Side-chain swaps in an antibody Fv modelled against a YhbY-family protein

A glutamine near the end of a helix marked the site on the target, a putative RNA-binding protein of the YhbY family from Rhodocyclaceae. Around it lay hydrophobic and charged side chains from helices, loops and the amino terminus. All structures and effects on binding described here came from computational prediction, and none was measured in the laboratory.

Target: MLDITSEQRRALRARAHGLNPVVSIAQNGLSESVMREIARSLDSHELIKIRVYNDLREEREAYLKAICDQLDAAPVQHIGKLLVVWRPATEETAPTKARPAARRARAEPRRSKRSFQN

Starting Fv: VH: QVQLQQSGPGLVKPSQTLSLTCGISGDSSVTILYYYNWLRQSPSRGLEWLGRTSLGETQTNDYAVSMKSRITINPDTSRNQFSLQLNSVTPEDTAVYYCARSPINLGRKRGQYFDVWGRGTLVTVSS VL: QSVLTQPPSASGTPGQRVTISCSGSSSIIGNTAFNWYQQVPGKPPKLLIYYNNRRPSGVSDRFSGSKSGTSASLAISGLQSEDEADYYCEAFDPSLNEAVFGGGTKLTVL

Computed backbone of the complex, before any changes:
């Protein structure tokens, strides 16, 4: 699971607000093929919204944890039946920087560097 | 809130088969996304990884090289459990046996870590 | 298992910082991440640090990890009597699909 600060999480939630879901987890659950689809979506968009058709919050939390643990992604938000996850395209090229500069704290990429290309 | 619950006999005679079972409770919707491992711990050899299995449709078993000739790990997806069989035991197999869970690494990083452990079962091999 | 080497013991006084080292062969371990486990007597190991420096939810930020080459270090700050335990480093060799553990370090809080 990728670690992010509370400030990073807040900024990522703001960027995620206008995103449409790009992956769905149907009633039959989180399979290996769905995990691979999530991984590809993270490589393309870095910040994604996942629609979950499971009505049980505990199971959706288990999905969020499993996704982030296995894909080395950060959990950003669980709101309703939506999961928001973030993973930079590579660790060497991640947009995350050391915190102190006010410009860097406010100048994070909009939705992600790749979200507009999809 | 996943828990691993071990069961099996604590005493086994030399040359017989050691058998243990580990039940998985909690997080059932993601059970197939993890490896399920057996490990043991003794004063002479410390912590040893014995092997792992998956419970999904594509079942994979990996065993420690030193154990391959004697070990079997069996998944039972319908009962949400997995077992250890270790054949032809000697007193050197006396140890505390653990089951443990590790994520299947589908990400960019290669690695495994054991995030949930059973309580352990002391198995003594003695006449 | 001689692949990972830890000191057999370490000690410190309450409030101080202690470090525990773990070193291994450069040919295998240099390509993988290190994990750390705490074991209180009579209990199973508990994950403290994974992927060199990451902390699971519920583990105190007094625990931290680092890696340099084929050597890893666990640091415990603000030492408390509850930290008296055995500590194990571990690394997974993906070419062999095997996990390898260090011999453990018994930490005494004086």
């Amino acid at each position: 699971m990728l670690d992010i600060t509370s400030e990073q999480r807040r900024a990522l939630r703001a960027r995620a607000h206008g995103l449409n879901p790009v992956v769905s987890i149907a009633q039959n659950g989180l399979s290996e093929s769905v995990m691979r689809e999530i991984a590809r979506s993270l490589d393309s968009h870095e910040l994604i919204k996942i629609r979950v058709y499971n009505d049980l919050r505990e199971e959706r939390e288990a999905y969020l944890k499993a996704i982030c643990d296995q894909l080395d992604a950060a959990p950003v938000q669980h709101i309703g039946k939506l999961l928001v996850v973030w993973r930079p395209a590579t660790e060497e090229t991640a947009p995350t920087k050391a915190r102190p500069a006010a410009r860097r704290a406010r100048a994070e990429p909009r939705r992600s560097k790749r979200s507009f290309q999809n | 809130q996943v828990q691993l619950q071990q069961s099996g006999p604590g005493l086994v005679k030399p040359s017989q088969t050691l058998s243990l079972t580990c039940g998985i409770s909690g997080d059932s919707s993601v059970t197939i996304l993890y490896y399920y491992n057996w490990l043991r711990q003794s004063p002479s050899r410390g912590l040893e990884w014995l092997g792992r299995t998956s419970l999904g449709e594509t079942q994979t078993n990996d065993y420690a090289v030193s154990m391959k000739s004697r070990i079997t790990i069996n998944p039972d997806t319908s009962r949400n459990q997995f077992s250890l069989q270790l054949n032809s035991v000697t007193p050197e197999d006396t140890a505390v046996y653990y089951c443990a869970r590790s994520p299947i690494n589908l990400g960019r990083k290669r690695g495994q870590y054991f995030d949930v452990w059973g309580r352990g079962t002391l198995v003594t091999v003695s006449s | 298992q001689s692949v990972l080497t830890q000191p057999p013991s370490a000690s410190g006084t309450p409030g101080q910082r202690v470090t525990i080292s773990c070193s291994g062969s450069s040919s295998i371990i240099g390509n993988t991440a290190f994990n750390w486990y705490q074991q209180v007597p009579g209990k199973p190991p508990k994950l403290l640090i994974y992927y060199n420096n990451r902390r699971p939810s519920g583990v105190s930020d007094r625990f931290s990890g680092s890696k340099s080459g084929t050597s890893a270090s666990l640091a415990i700050s603000g030492l408390q009597s509850e930290d008296e335990a055995d500590y194990y480093c571990e690394a997974f060799d993906p070419s062999l699909n095997e996990a390898v553990f260090g011999g453990g370090t018994k930490l005494t809080v004086l």

Residues were numbered sequentially along each chain. Binder residues carry the prefix VH or VL, and unprefixed residues belong to the target. Each mutant was made from, and compared with, the reference: the best design up to that point.

1. VH V30E, in CDR-H1, was likely a large setback. The valine had rested against helix residues A62, Y63 and A66, whereas the mutant could not be placed on the target with confidence. This largely nonpolar patch probably offered a carboxylate nothing in return for shedding its water.

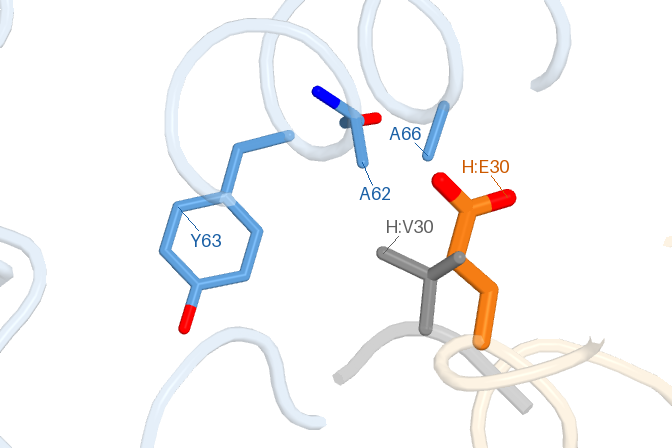
The VH V30E swap beside A62, Y63 and A66, with the old side chain in gray, the new one in orange and target residues in blue. Throughout, dashed lines are the polar contacts of just the one model drawn; the description keeps to bonds found in a majority of the models.

2. With VH R108S in CDR-H3, the Fv was predicted to bind far worse. Although close to the like-charged R87, the arginine had hydrogen-bonded to the backbone of P88 and A89. No reliable binding geometry emerged with serine, which was presumably too short to reach that loop.

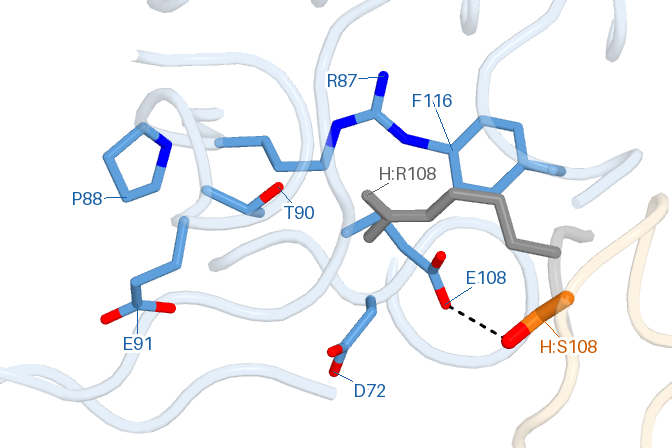
VH R108S with D72, R87, P88 and E91.

3. Introducing VL R54Y into CDR-L2 sharply decreased predicted affinity. The arginine had formed a salt bridge with D72, hydrogen-bonded to the M1 backbone and lain against L2. The mutant's placement was uncertain, perhaps because a neutral ring could not link the amino terminus to the acidic D72 in the same way.

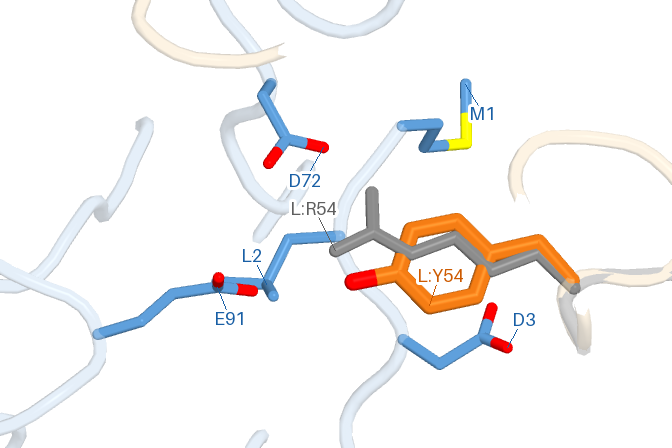
VL R54Y, laid onto the earlier design's pose, with M1, L2 and D72.

4. VH S29N, in CDR-H1, was a predicted improvement and became the reference. Serine had contacted only Y63; the longer asparagine also lay against E59 and hydrogen-bonded to its backbone. The added reach may have helped, although the pose also shifted and VH R108 lost its hydrogen bond to A89.

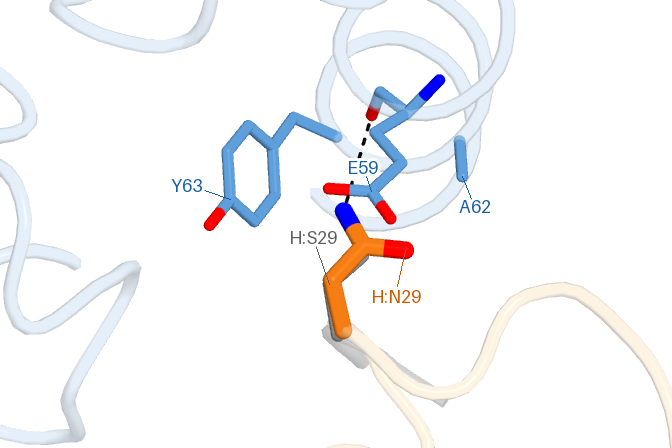
VH S29N with E59, A62 and Y63.

5. With VH L106M in CDR-H3, the Fv was expected to bind about as well, and the reference was kept. Leucine had contacted M35 and L71 and shared a backbone hydrogen bond with Q70. Methionine retained M35 and reached R36 but gave up the rest, an exchange that apparently balanced out.

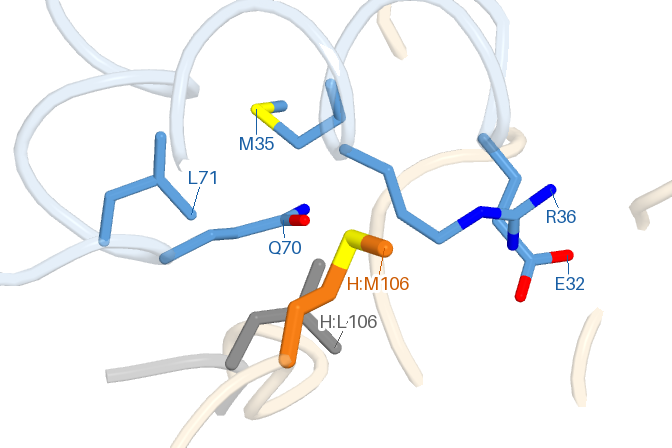
VH L106M with M35, R36, Q70 and L71.

6. Introducing the framework swap VL Y50F decreased modelled affinity. The tyrosine had hydrogen-bonded to the M1 backbone, whereas phenylalanine only grazed M1, and the pose moved. Since the two residues differ only by a hydroxyl, that group probably helped hold the target's amino terminus.

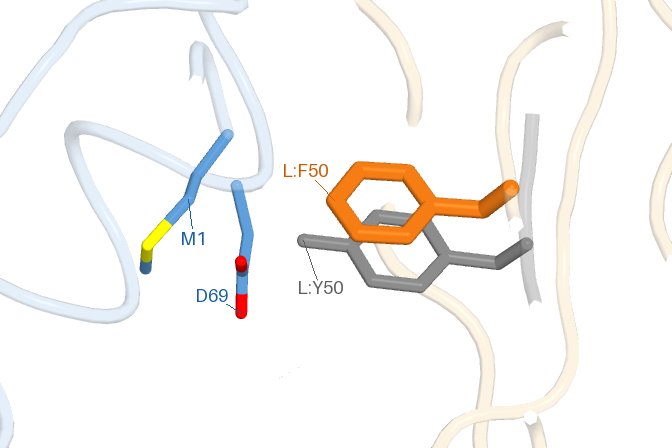
VL Y50F with M1 and D69.

7. VH L33F, in CDR-H1, was likely an improvement and was carried forward alongside VH S29N. Phenylalanine kept the leucine's contacts with L30 and M35 and its backbone hydrogen bond to Q70, while adding packing against S31, E32 and Q70. VH L106 also settled against Q70. The broad ring seemed to cover this partly hydrophobic surface more fully.

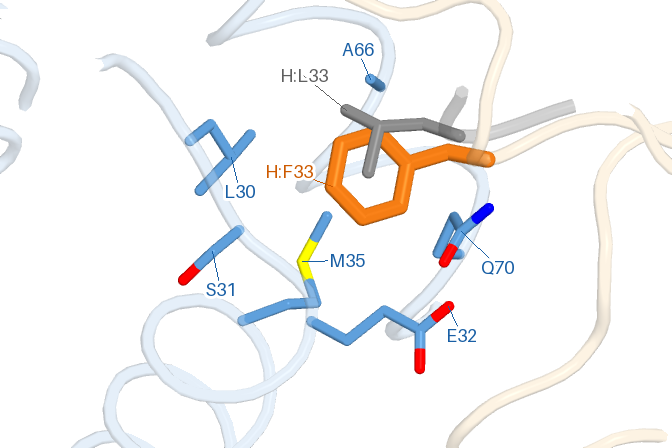
VH L33F with L30, S31, E32, M35 and Q70.

8. With VH L106M on this new reference, predicted binding was again about the same, and leucine was retained. Both residues lay against Q70 and made the backbone hydrogen bond to it. Methionine also reached L71, with no evident benefit.

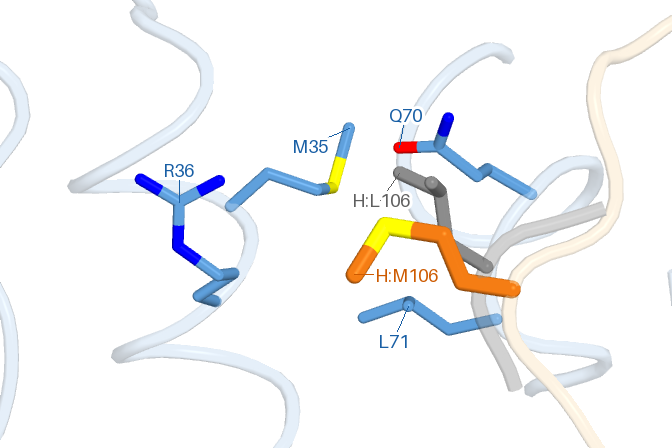
VH L106M with M35, Q70 and L71.

9. Introducing VH R110F into CDR-H3 left computed affinity essentially unchanged, and it was not adopted. Neither side chain made a lasting contact with the target, which may be why exchanging a charge for a ring mattered so little.

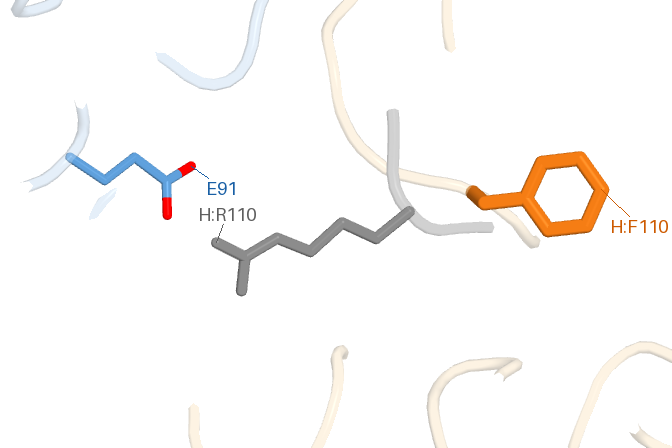
VH R110F with E91.

10. VH L106Y was predicted to be a large setback. Tyrosine kept both the backbone hydrogen bond and the packing with Q70, so the contacts did not explain the loss. Given that leucine and methionine were interchangeable, a bulky, rigid ring with a polar tip may have fitted poorly here.

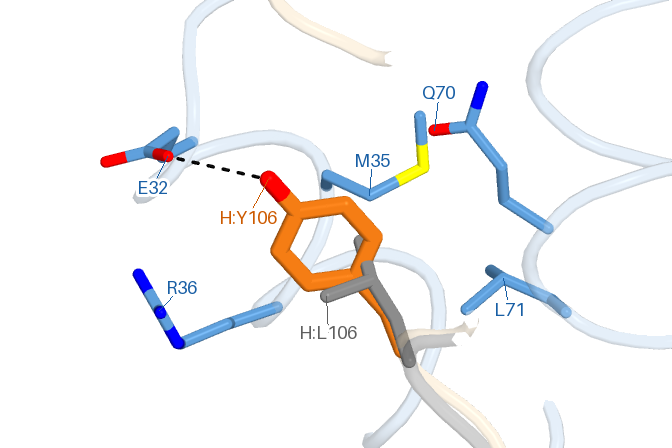
VH L106Y with M35, R36, Q70 and L71.

11. With VL Y50K in place, the Fv was expected to bind far worse. Lysine formed a salt bridge with D69 but gave up the hydrogen bond to the M1 backbone. Together with the phenylalanine mutant, this suggested that both the hydroxyl and the ring were useful, and that an ion pair could not replace them.

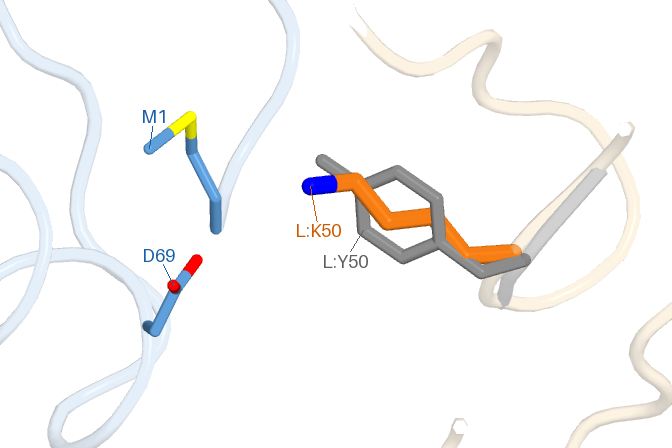
VL Y50K with M1 and D69, the old binder laid onto the new pose.

12. Introducing VH Y34W into CDR-H1 greatly decreased predicted affinity. The tyrosine had only brushed K65, A66 and D69, yet the mutant yielded no dependable complex. Such light contacts hardly accounted for this; the larger indole may have crowded the helix or disturbed the binder's own loops.

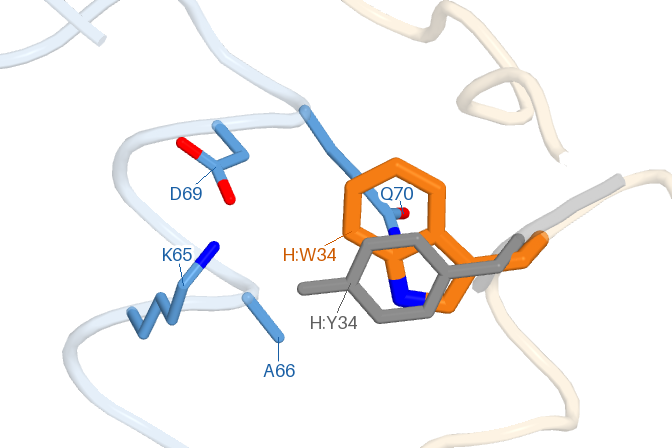
VH Y34W with K65, A66, D69 and Q70.

13. VH N29K was likely neutral for binding, and asparagine stayed. Lysine still lay against E59 and Y63 but lacked the hydrogen bond to the E59 backbone. The earlier gain over serine may therefore have owed more to reaching E59 than to that bond.

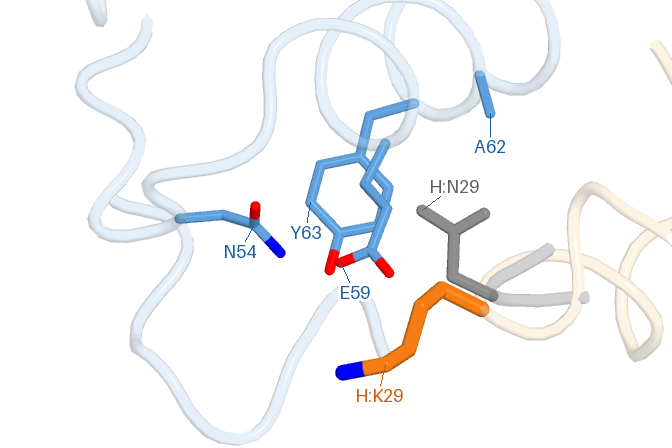
VH N29K with E59, A62 and Y63.

14. With VH G107R in CDR-H3, the Fv was predicted to bind better, and this mutant became the reference. Glycine had made only glancing contact with Q70 and R87. Arginine lay along L71 and R87, despite the latter's like charge, and formed a salt bridge with E91. Nearby, VH N105 gained a hydrogen bond to the D69 backbone, while VH R108 paired with D72 and was no longer close to R87. The benefit plausibly came from both the new packing and these neighbouring changes.

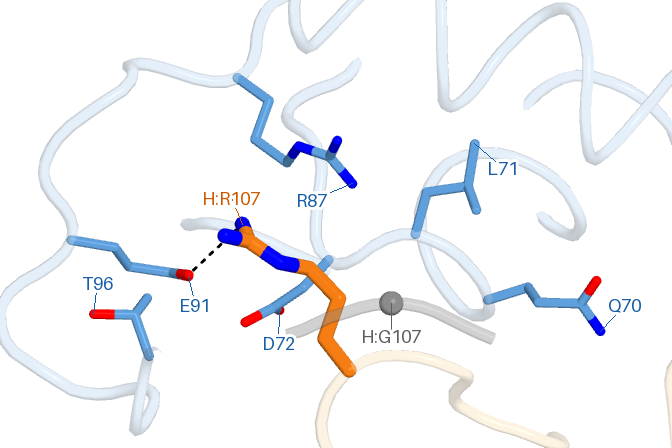
VH G107R with Q70, L71, D72, R87 and E91.

15. Introducing VH L106M into this reference left modelled affinity about the same, and it was not kept. Methionine preserved the packing and backbone hydrogen bond with Q70. VH F33 picked up contact with Q70, while VH R107 lost its salt bridge with E91.

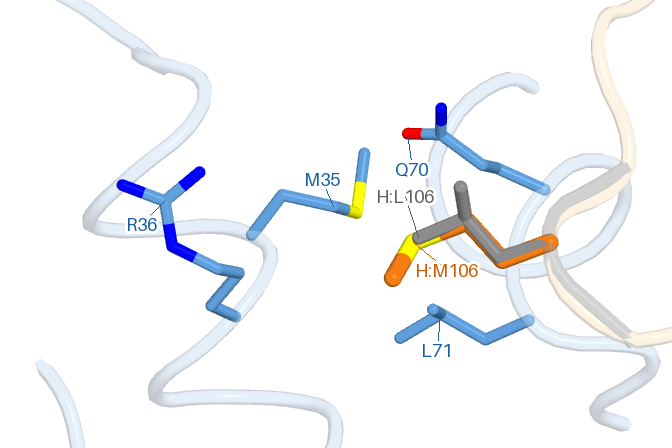
VH L106M with M35, R36, Q70 and L71.

16. VL P94S, in CDR-L3, was likewise predicted to make little difference, and proline was retained. Neither residue consistently touched the target. The bridge between VH R107 and E91 again disappeared without evident cost, suggesting that it was not the main source of that arginine's benefit.

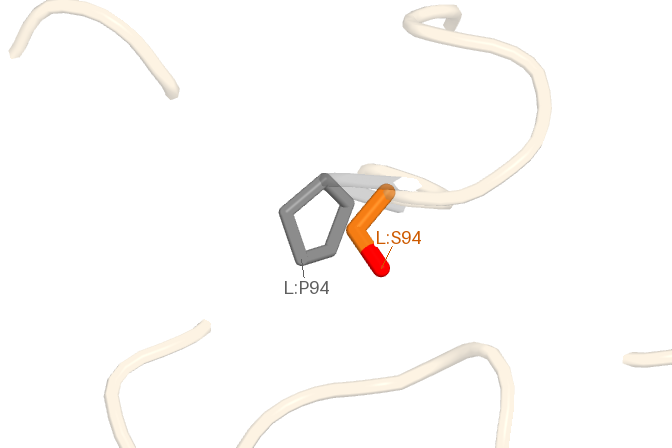
The VL P94S swap, with no target residue close enough to be drawn.

The best design was mutant 14, carrying VH S29N, VH L33F and VH G107R. It was predicted to bind far better than the starting Fv, and its interface was modelled with confidence.

Final Fv: VH: QVQLQQSGPGLVKPSQTLSLTCGISGDSNVTIFYYYNWLRQSPSRGLEWLGRTSLGETQTNDYAVSMKSRITINPDTSRNQFSLQLNSVTPEDTAVYYCARSPINLRRKRGQYFDVWGRGTLVTVSS VL: QSVLTQPPSASGTPGQRVTISCSGSSSIIGNTAFNWYQQVPGKPPKLLIYYNNRRPSGVSDRFSGSKSGTSASLAISGLQSEDEADYYCEAFDPSLNEAVFGGGTKLTVL

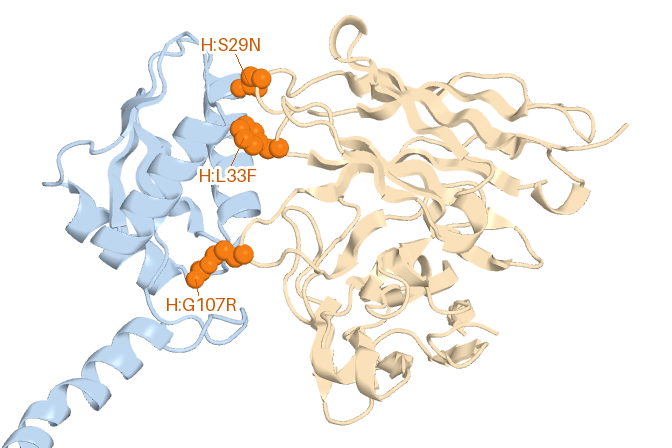
The whole final complex, with the target in pale blue, the binder in pale orange and the side chains that differ from the start as orange spheres.

Overall, the predictions favored close coverage of the target's helices by CDR-H1: a small hydrophobic valine at VH 30 against A62, Y63 and A66, phenylalanine at VH 33 over L30 and M35, and a side chain long enough to reach E59 at VH 29, either asparagine or lysine. At Q70, they favored a CDR-H3 backbone hydrogen bond with leucine or methionine at VH 106. Beyond the helix, they favored arginine at VH 107 along L71 and R87, arginines at VH 108 and VL 54 beside D72, and tyrosine at VL 50, which joined VL R54 in holding the M1 backbone. VH 110 and VL 94, without steady contacts, tolerated the swaps tried.

The predictions disfavored an acid against the nonpolar helix patch, bulkier rings at VH 34 or VH 106, and loss of the side chains that held M1 and D72, even when a new salt bridge to D69 formed in exchange.